# A two-helix minibinder at a tyrosine-bearing face of Recombination protein O

A tyrosine on one of the target's helices, offering both a flat ring and a hydroxyl, marks this site on the N-terminal domain of Recombination protein O from Thermocrinis minervae. Facing it is a minibinder of 64 residues.

Target sequence: MSSKARILVLKRFLAGDEDLIAKVYGIFGIESAFVRKGVLPESPFFGIFEPFNMMELCFEEKNGIVIPLDVSDLEPLSYLSLESYQRYLWMSAVASFILKYAQFYDEKLFSTFTFYLKKRVTNVKAFYLRLFIDFMNALGIYNLNVFGEEERRLLHIIESSDEKYLSRLKIDELLYRKTLKALEERIQNSL

Starting binder sequence: MSKYKEIIKFFKKLFKIFRKFVKEFLEHIKSDGSDNPDPIKDILNFFNLFYRLFYFKIKKIMKK

Co-folded model of the target and the binder:
Amino acid sequence: MSSKARILVLKRFLAGDEDLIAKVYGIFGIESAFVRKGVLPESPFFGIFEPFNMMELCFEEKNGIVIPLDVSDLEPLSYLSLESYQRYLWMSAVASFILKYAQFYDEKLFSTFTFYLKKRVTNVKAFYLRLFIDFMNALGIYNLNVFGEEERRLLHIIESSDEKYLSRLKIDELLYRKTLKALEERIQNSL
Amino acid sequence: MSKYKEIIKFFKKLFKIFRKFVKEFLEHIKSDGSDNPDPIKDILNFFNLFYRLFYFKIKKIMKK
């Protein structure tokens, strides 16, 4: 029985000499897709299951593994990551965030993730914190009261400021790392 | 015929990326902007992706 879903490719691995395993996010949550002969130019899937690409996937599920049958409406976002090393690092950070924290599918989460994935970010610290806030708000677990005073002030600025201000915001490295740890702990304790 | 024009255009983009790379790499080493502090792994993954997408792009052009 075949199924159809919009997916985002998060990560890709070589399997043996010529096959691929791709970590994908879609209506099934996060799953592994097995792409037989995916590295070979003669494959219909050649160059498709690359990080950050979005597509409509026709697939079968066998033993918890997604088997691609056909691809349509490909958005080759992977090429955006080649515009600069900084853009690659940002897109990788978003993909890693999804892999680490997205335990289930939600249409608002998918839209949020694709918004941040496509975004050209000049201040990684500020926008990475904003991604956490948007994610936690979508889950209903964002609460400033559980954070220390310094972290609350920073998070309030991140939440309430426009993007132009965030792009120029200078964030103390120690405060950033402390705030990031607190956000991670909140997510892990709530999920 | 513009196969070679497309390839030359892509090489010009490559030179721009490489000129920017040193600055961006040094900024990455100095800054822990994301929660991914392994810069050697990040560089290797970037170049690996770059190689695969470049190869895919060239193969696609040569099929035309």

All structures here are computed, and every effect on binding comes from calculation rather than experiment. Each variant is compared with the template, the best design so far, and mutations are always in the binder.

## The surface around target L82 and Y85

Binder E24 hydrogen-bonds to the backbone of target Y85 and Q86, and binder L53 lies against target E50, S78, Y79 and L82. Binder F25 grazes target Y85, while binder D35 has no steady partner. What follows from E24→I, F25→M, D35→E and L53→R?

Result: The variant ranks lower, and no reliable pose emerges. Losing hydrogen bonds and pushing a charge onto a largely nonpolar patch could each contribute.

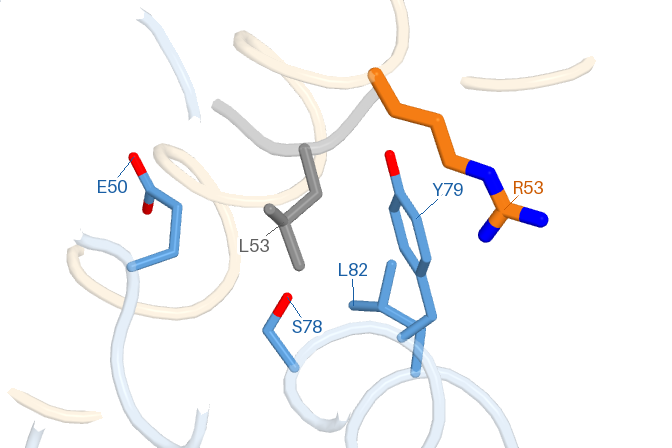
L53→R beside target E50, S78, Y79 and L82, with the old side chain gray, the new one orange and the target's residues blue. Here and below, any dashes link polar atoms that lie close in one sampled model; the description keeps to bonds found in a majority of the models.

Binder F50 rests on target L82. How does F50→R fare alone?

Result: It is predicted to bind more weakly, with its placement uncertain. In this template the ring probably supplies nonpolar packing that arginine cannot replace.

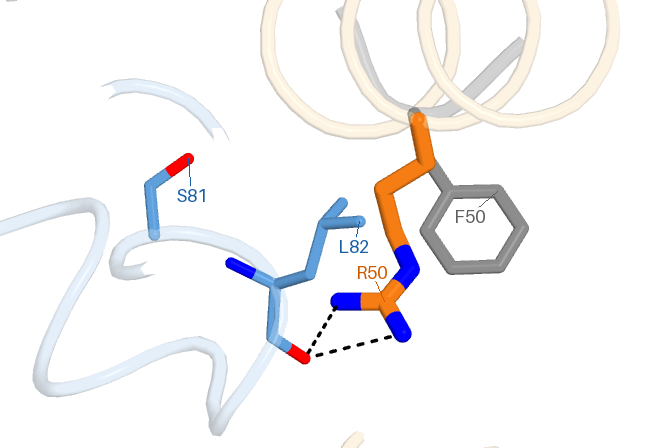
F50→R near target S81 and L82.

Binder I17 touches target L82, binder K20 brushes target E83 and S84, binder E24 bonds to the target backbone, and binder L49 meets target P51 and Y88. What about I17→M, K20→F, E24→K and L49→M?

Result: A predicted loss, again without a dependable pose. Lysine cannot accept the hydrogen bonds that glutamate can, although any of these mutations may be responsible.

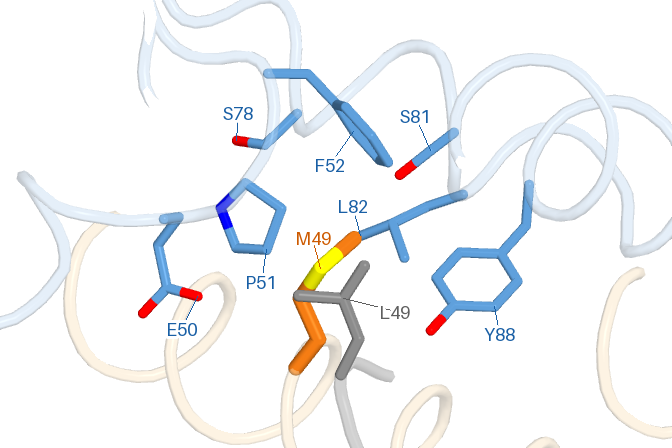
L49→M among target P51, L82 and Y88.

## The polar edge at target R12 and E50

Binder R52 forms a salt bridge with target E50 but sits near the like charge of target R12. Binder L49 contacts target P51 and Y88, and binder F25 only skims target Y85. Where do F25→W, L49→I and R52→N lead?

Result: The variant ranks higher and becomes the template. The pose shifts: binder W25 settles on target Y85, binder I49 moves onto target S78, Y79 and L82, and binder N52 hydrogen-bonds to target E50. Relief of charge repulsion and better packing are both plausible reasons.

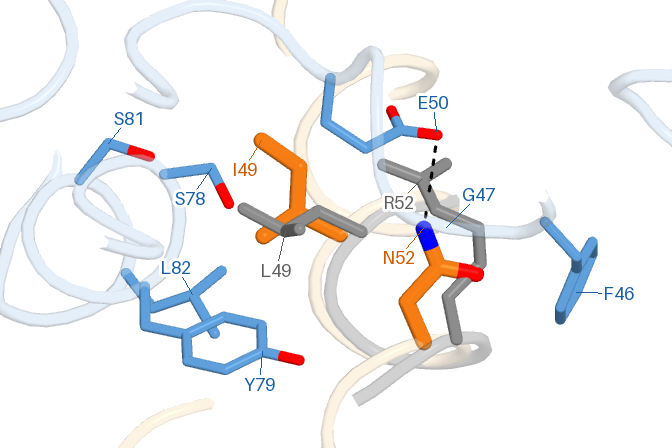
L49→I and R52→N near target E50, S78, Y79 and L82, with the old binder laid onto the new pose.

Binder F46 now presses on target L82, and binder L53 on target Y79 and L82, while binder L14 makes no lasting contact. What is the effect of L14→F, F46→Y and L53→M?

Result: This set is predicted to stabilize the complex and is carried forward. Binder Y46 keeps its packing and adds a hydrogen bond to the backbone of target L82. Binder M53 keeps the leucine's partners, and binder F14 stays out of contact. The new bond is an appealing explanation, but it is not tested alone.

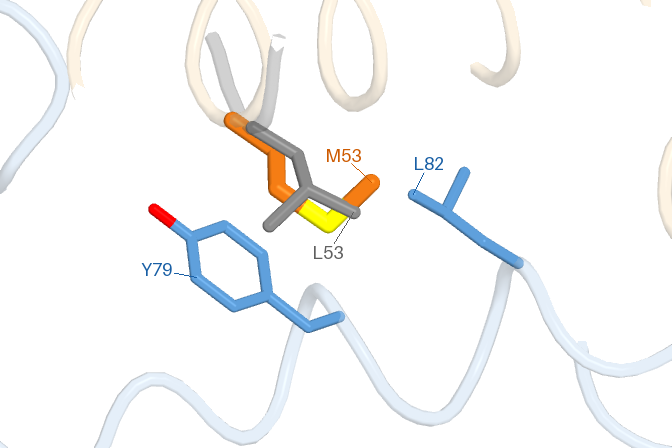
L53→M against target Y79 and L82.

Binder N48 hydrogen-bonds to both target R12 and E50. What does N48→D do here?

Result: The variant is expected to be a weaker binder. Binder D48 scarcely reaches target R12, and binder D42 loses a hydrogen bond to target Y88. An amide can donate and accept hydrogen bonds, whereas a carboxylate only accepts, which probably matters while this position engages target E50.

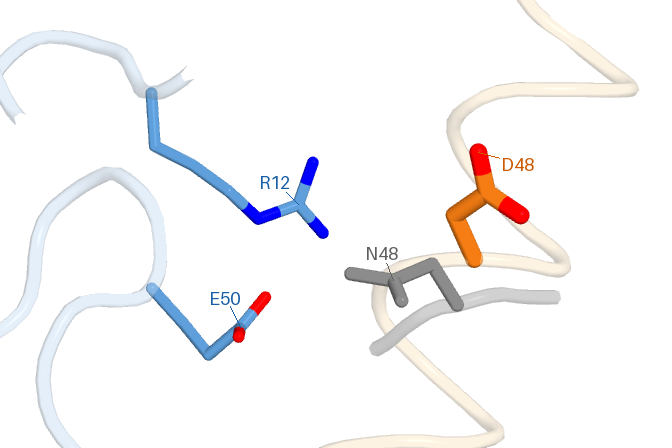
N48→D beside target R12 and E50.

Binder E24 and Y46 hydrogen-bond to the target backbone, binder D42 to target Y85 and Y88, and binder N52 to target E50. How does the complex respond to E24→L, D42→L, Y46→I and N52→K?

Result: A large predicted loss, with no trustworthy pose. Nonpolar side chains cannot make those bonds, and lysine may bring back repulsion from target R12. The causes cannot be separated.

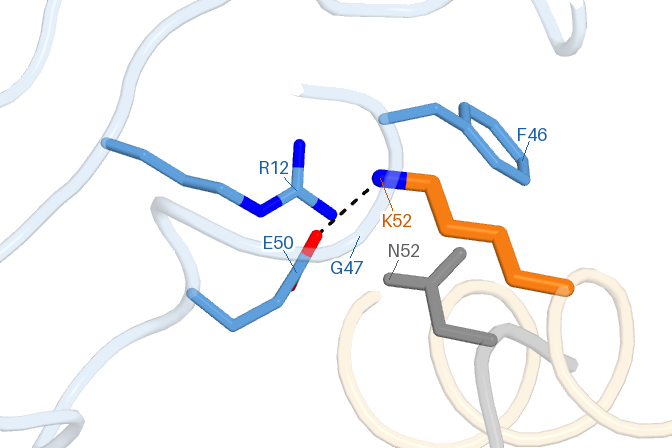
N52→K near target R12, F46, G47 and E50.

## Target L82, Y79 and the loop carrying F46

Binder I17 lies against target E83. What changes with I17→F?

Result: The variant is predicted to bind more tightly and takes over as the template. Binder F17 covers target L82 as well as E83. The larger ring probably buries more nonpolar surface, outweighing a lost salt bridge between binder D35 and target R177.

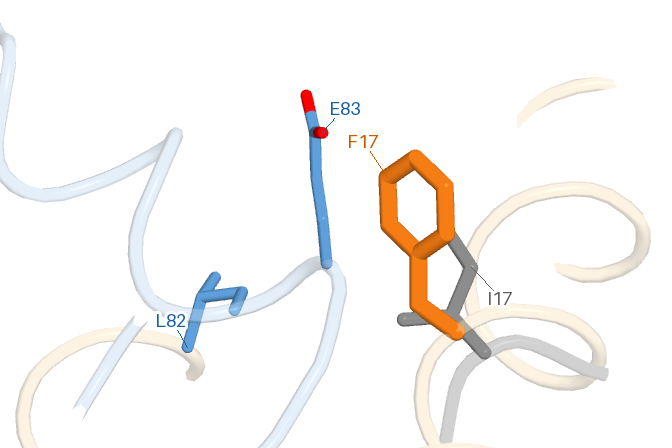
I17→F beside target L82 and E83.

Binder Y51 leans on target F46, and binder Y55 on target P41 and F46. Binder F18 and P39 have no regular partners. What comes of F18→T, P39→L, Y51→R and Y55→I?

Result: A predicted gain, and all four are kept. Binder L39 reaches target Y85, binder I55 holds on to target F46, and binder R51 only brushes the loop. Binder T18 remains out of contact. Elsewhere, binder F10 and F14 meet target Y79, with F14 also on target L82. That wider packing may help, as may removing a proline from the helix.

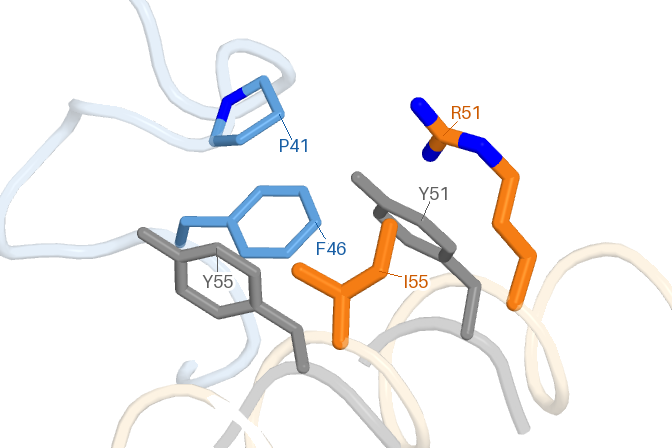
Y55→I and Y51→R next to target P41 and F46.

Binder F14 now sits on target Y79 and L82. Does F14→W make a difference?

Result: The ranking is essentially unchanged, so the template stays. Tryptophan touches the same residues, suggesting that phenylalanine already covers the useful surface.

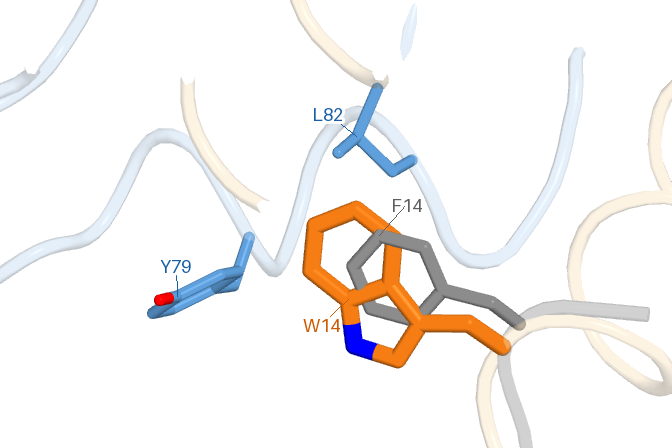
F14→W against target Y79 and L82.

Binder N52 touches target F46 and hydrogen-bonds to target E50. What happens with N52→E?

Result: It is predicted to destabilize the complex severely. Binder E52 gains a salt bridge with target R12 but lies near the like charge of target E50, and binder F10, F14 and L39 lose packing on target Y79 or Y85. With opposite charges so close together, attracting one apparently means repelling the other.

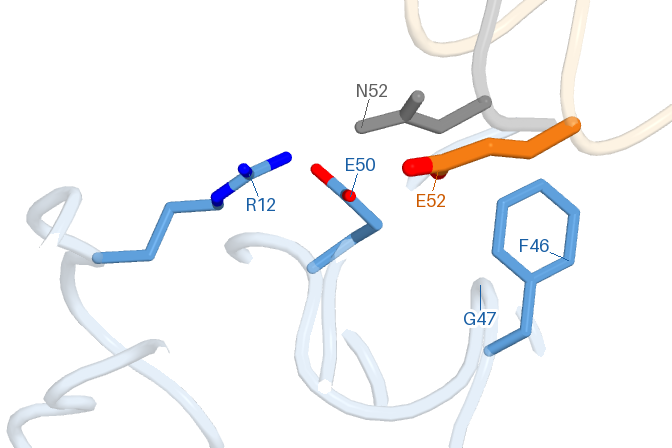
N52→E among target R12, F46, G47 and E50.

Binder F17 covers target L82 and E83, and binder F56 meets target G47 and L74. Binder E24 bonds to the backbone of target Y85 and Q86, and binder K59 to that of target P41. How do F17→Y, E24→D, F56→L and K59→Y compare?

Result: The variant ranks far lower. Binder Y17 keeps its partners, but binder D24 makes only glancing contact, binder L56 trades target L74 for F46, and binder Y59 loses touch. Aspartate is probably too short for the backbone bonds, though the other mutations may share the cost.

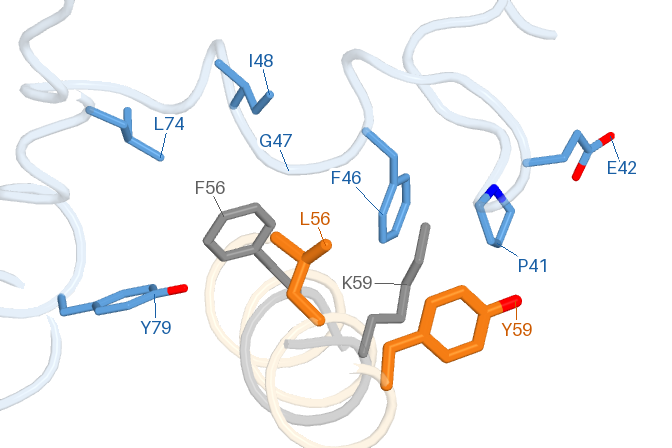
F56→L and K59→Y near target P41, F46, G47 and L74.

## Target tyrosines Y85, Y88 and Y79

Binder E24, D42 and Y46 hydrogen-bond to the target stretch from L82 to Q86, while binder K57 grazes target Y79. What is the outcome of E24→L, D42→L, Y46→L and K57→S?

Result: The variant is expected to be a much weaker binder. The leucines find packing among target Y85, Y88 and L89, and binder S57 bonds to target Y79, but the original hydrogen bonds vanish. Nonpolar contact seems a poor substitute for them.

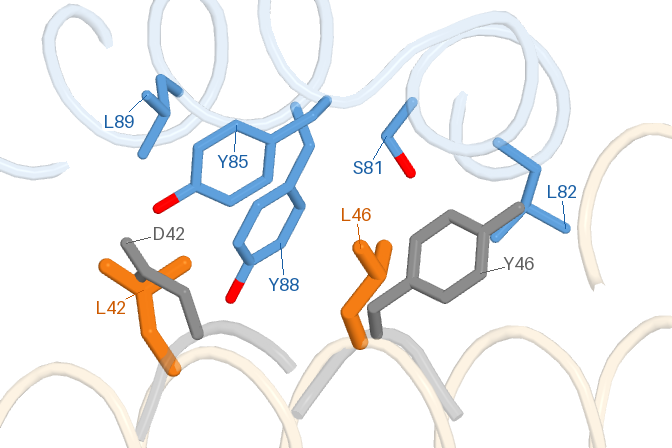
D42→L and Y46→L near target L82, Y85, Y88 and L89.

Binder K5 and K13 have no steady contacts, and binder K57 just reaches target Y79. What do K5→E, K13→R and K57→Y bring?

Result: Predicted binding is about level, and the template is retained. Binder R13 and Y57 both lie against target Y79, while binder E5 stays clear. Added contact evidently need not bring a gain.

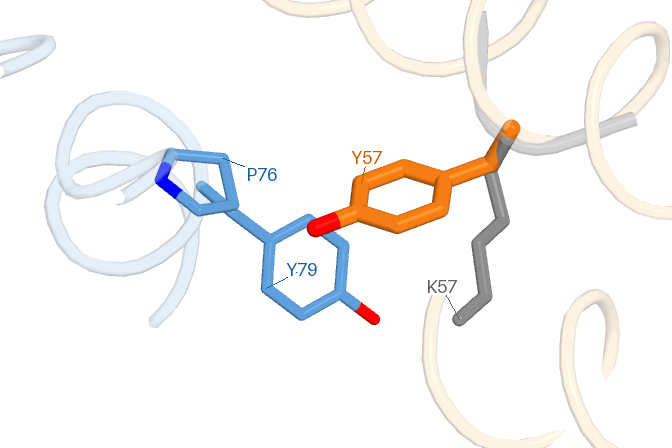
K57→Y beside target P76 and Y79.

Binder F17 and F50 both contact target L82, binder N52 bonds to target E50, and binder K57 skims target Y79. How does a variant with F17→M, F50→Q, N52→V and K57→R rank?

Result: It ranks lower. Binder M17 keeps target L82 but loses E83, binder Q50 hardly meets target L82, binder V52 packs without a hydrogen bond, and binder R57 has no stable partner. Binder F14 also leaves target Y79 and L82. Thinner coverage and the missing bond may both count.

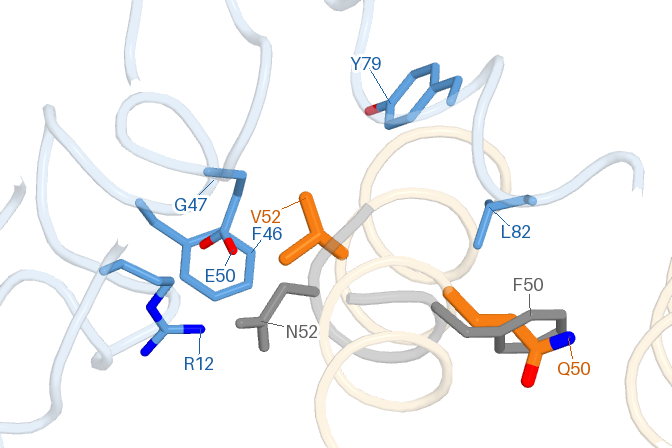
N52→V and F50→Q near target F46, E50 and L82.

## Target R12 and the rim of the L82 patch

In the current template, binder N48 only brushes target R12. What does N48→D do in this setting?

Result: No appreciable change is predicted, and it is not adopted. Binder D48 forms a salt bridge with target R12, while binder N45 loses a hydrogen bond to target Y88. Unlike before, the asparagine has no bond to target E50 to give up, which may explain the milder outcome.

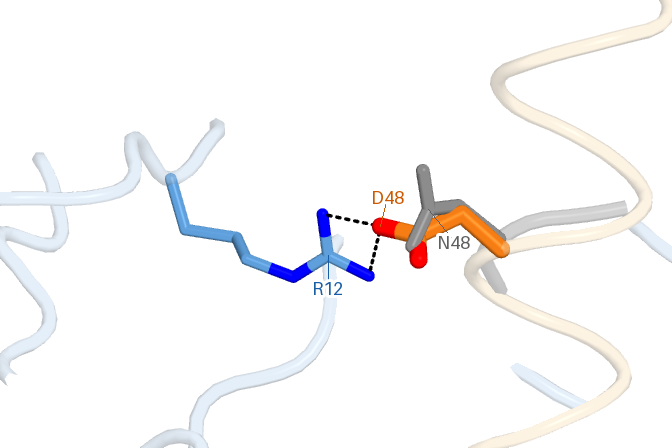
N48→D facing target R12.

Binder F10 rests on target Y79, binder K13 has no steady partner, and binder N48 and K57 lightly touch target R12 and Y79, respectively. What happens when F10→L, K13→R, N48→D and K57→Y are combined?

Result: The variant is predicted to bind more tightly and becomes the template. Binder L10 withdraws from target Y79, binder R13 hydrogen-bonds to that tyrosine, and binder Y57 lies against it. Binder D48 pairs with target R12. The smaller leucine may make room for the arginine, or small benefits may add up.

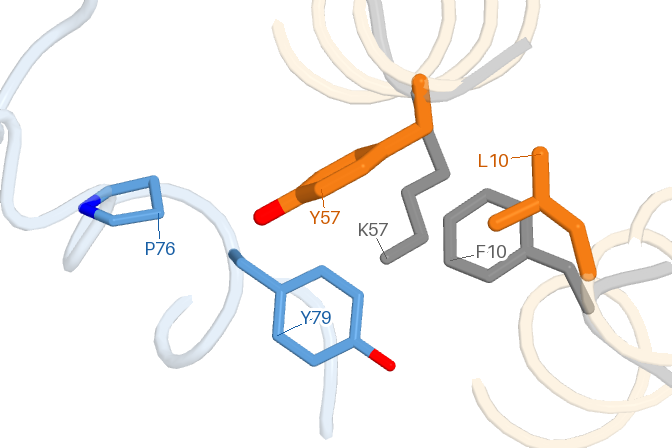
K57→Y and F10→L around target P76 and Y79.

Binder F50 by now only grazes target L82, and binder S31 and I40 make no consistent contact. What follows from S31→N, I40→L and F50→R?

Result: The variant ranks about the same, leaving the template in place. Binder R50 also grazes target L82, and binder N31 and L40 stay out of contact. Arginine is probably tolerated now because the ring has little packing left to lose.

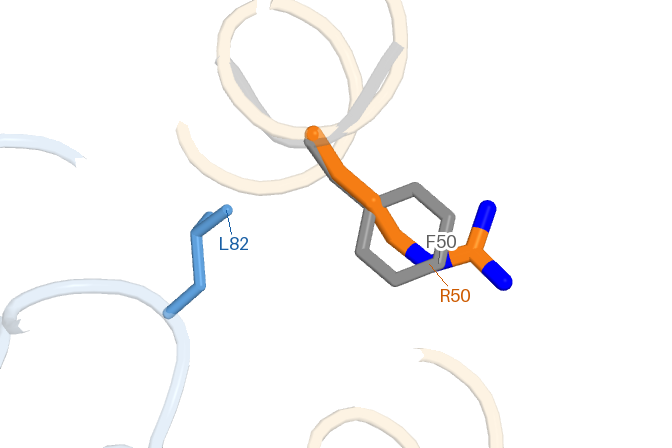
F50→R near target L82.

## What this target wants from a binder

The best design overall is the template completed by F10→L, K13→R, N48→D and K57→Y. It ranks far higher than the start, and its predicted interface is confident.

Final binder sequence: MSKYKEIIKLFKRFFKFTRKFVKEWLEHIKSDGSDNPDLIKDILNYFDIFRNMFIFYIKKIMKK

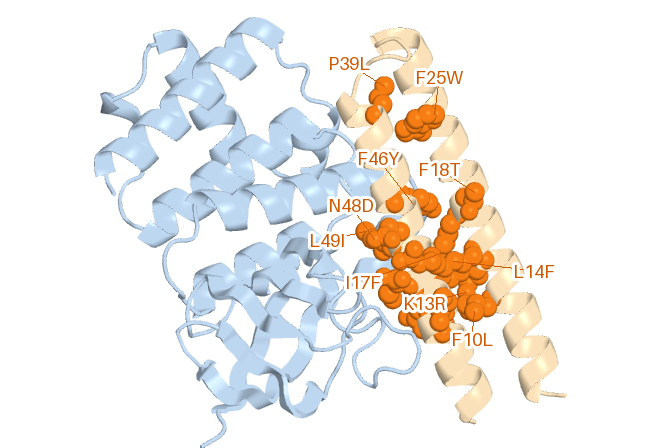
The final complex, with the target pale blue, the binder pale orange and side chains that differ from the start as orange spheres.

The predictions favor nonpolar coverage of target L82 and Y79, shared among aromatic rings at binder positions 14 and 17, isoleucine at 49 and methionine at 53. Phenylalanine at 17 is the one gain isolated by a single mutation, while a larger ring at 14 adds nothing evident. Binder R13 and Y57 complete the contact with target Y79, and binder F21, W25, H28 and L39 surround target Y85.

They also favor keeping hydrogen bonds among this packing: binder E24 to the backbone of target Y85 and Q86, binder D42 to target Y85, and binder Y46 to the backbone of target L82. Every variant that replaces one of these residues ranks lower, though always with other mutations present. Along the target loop, the favored design sets nonpolar binder I55 and F56 against target F46 and G47, with binder K59 bonding to the backbone.

Near target R12 and E50, the predictions prefer neutral, polar asparagine at binder position 52. They argue against charge there, most clearly glutamate, and against trading the backbone hydrogen bonds for nonpolar bulk. Aspartate at binder 48 and arginine at binder 50 appear acceptable only once the residue being replaced has little contact to lose.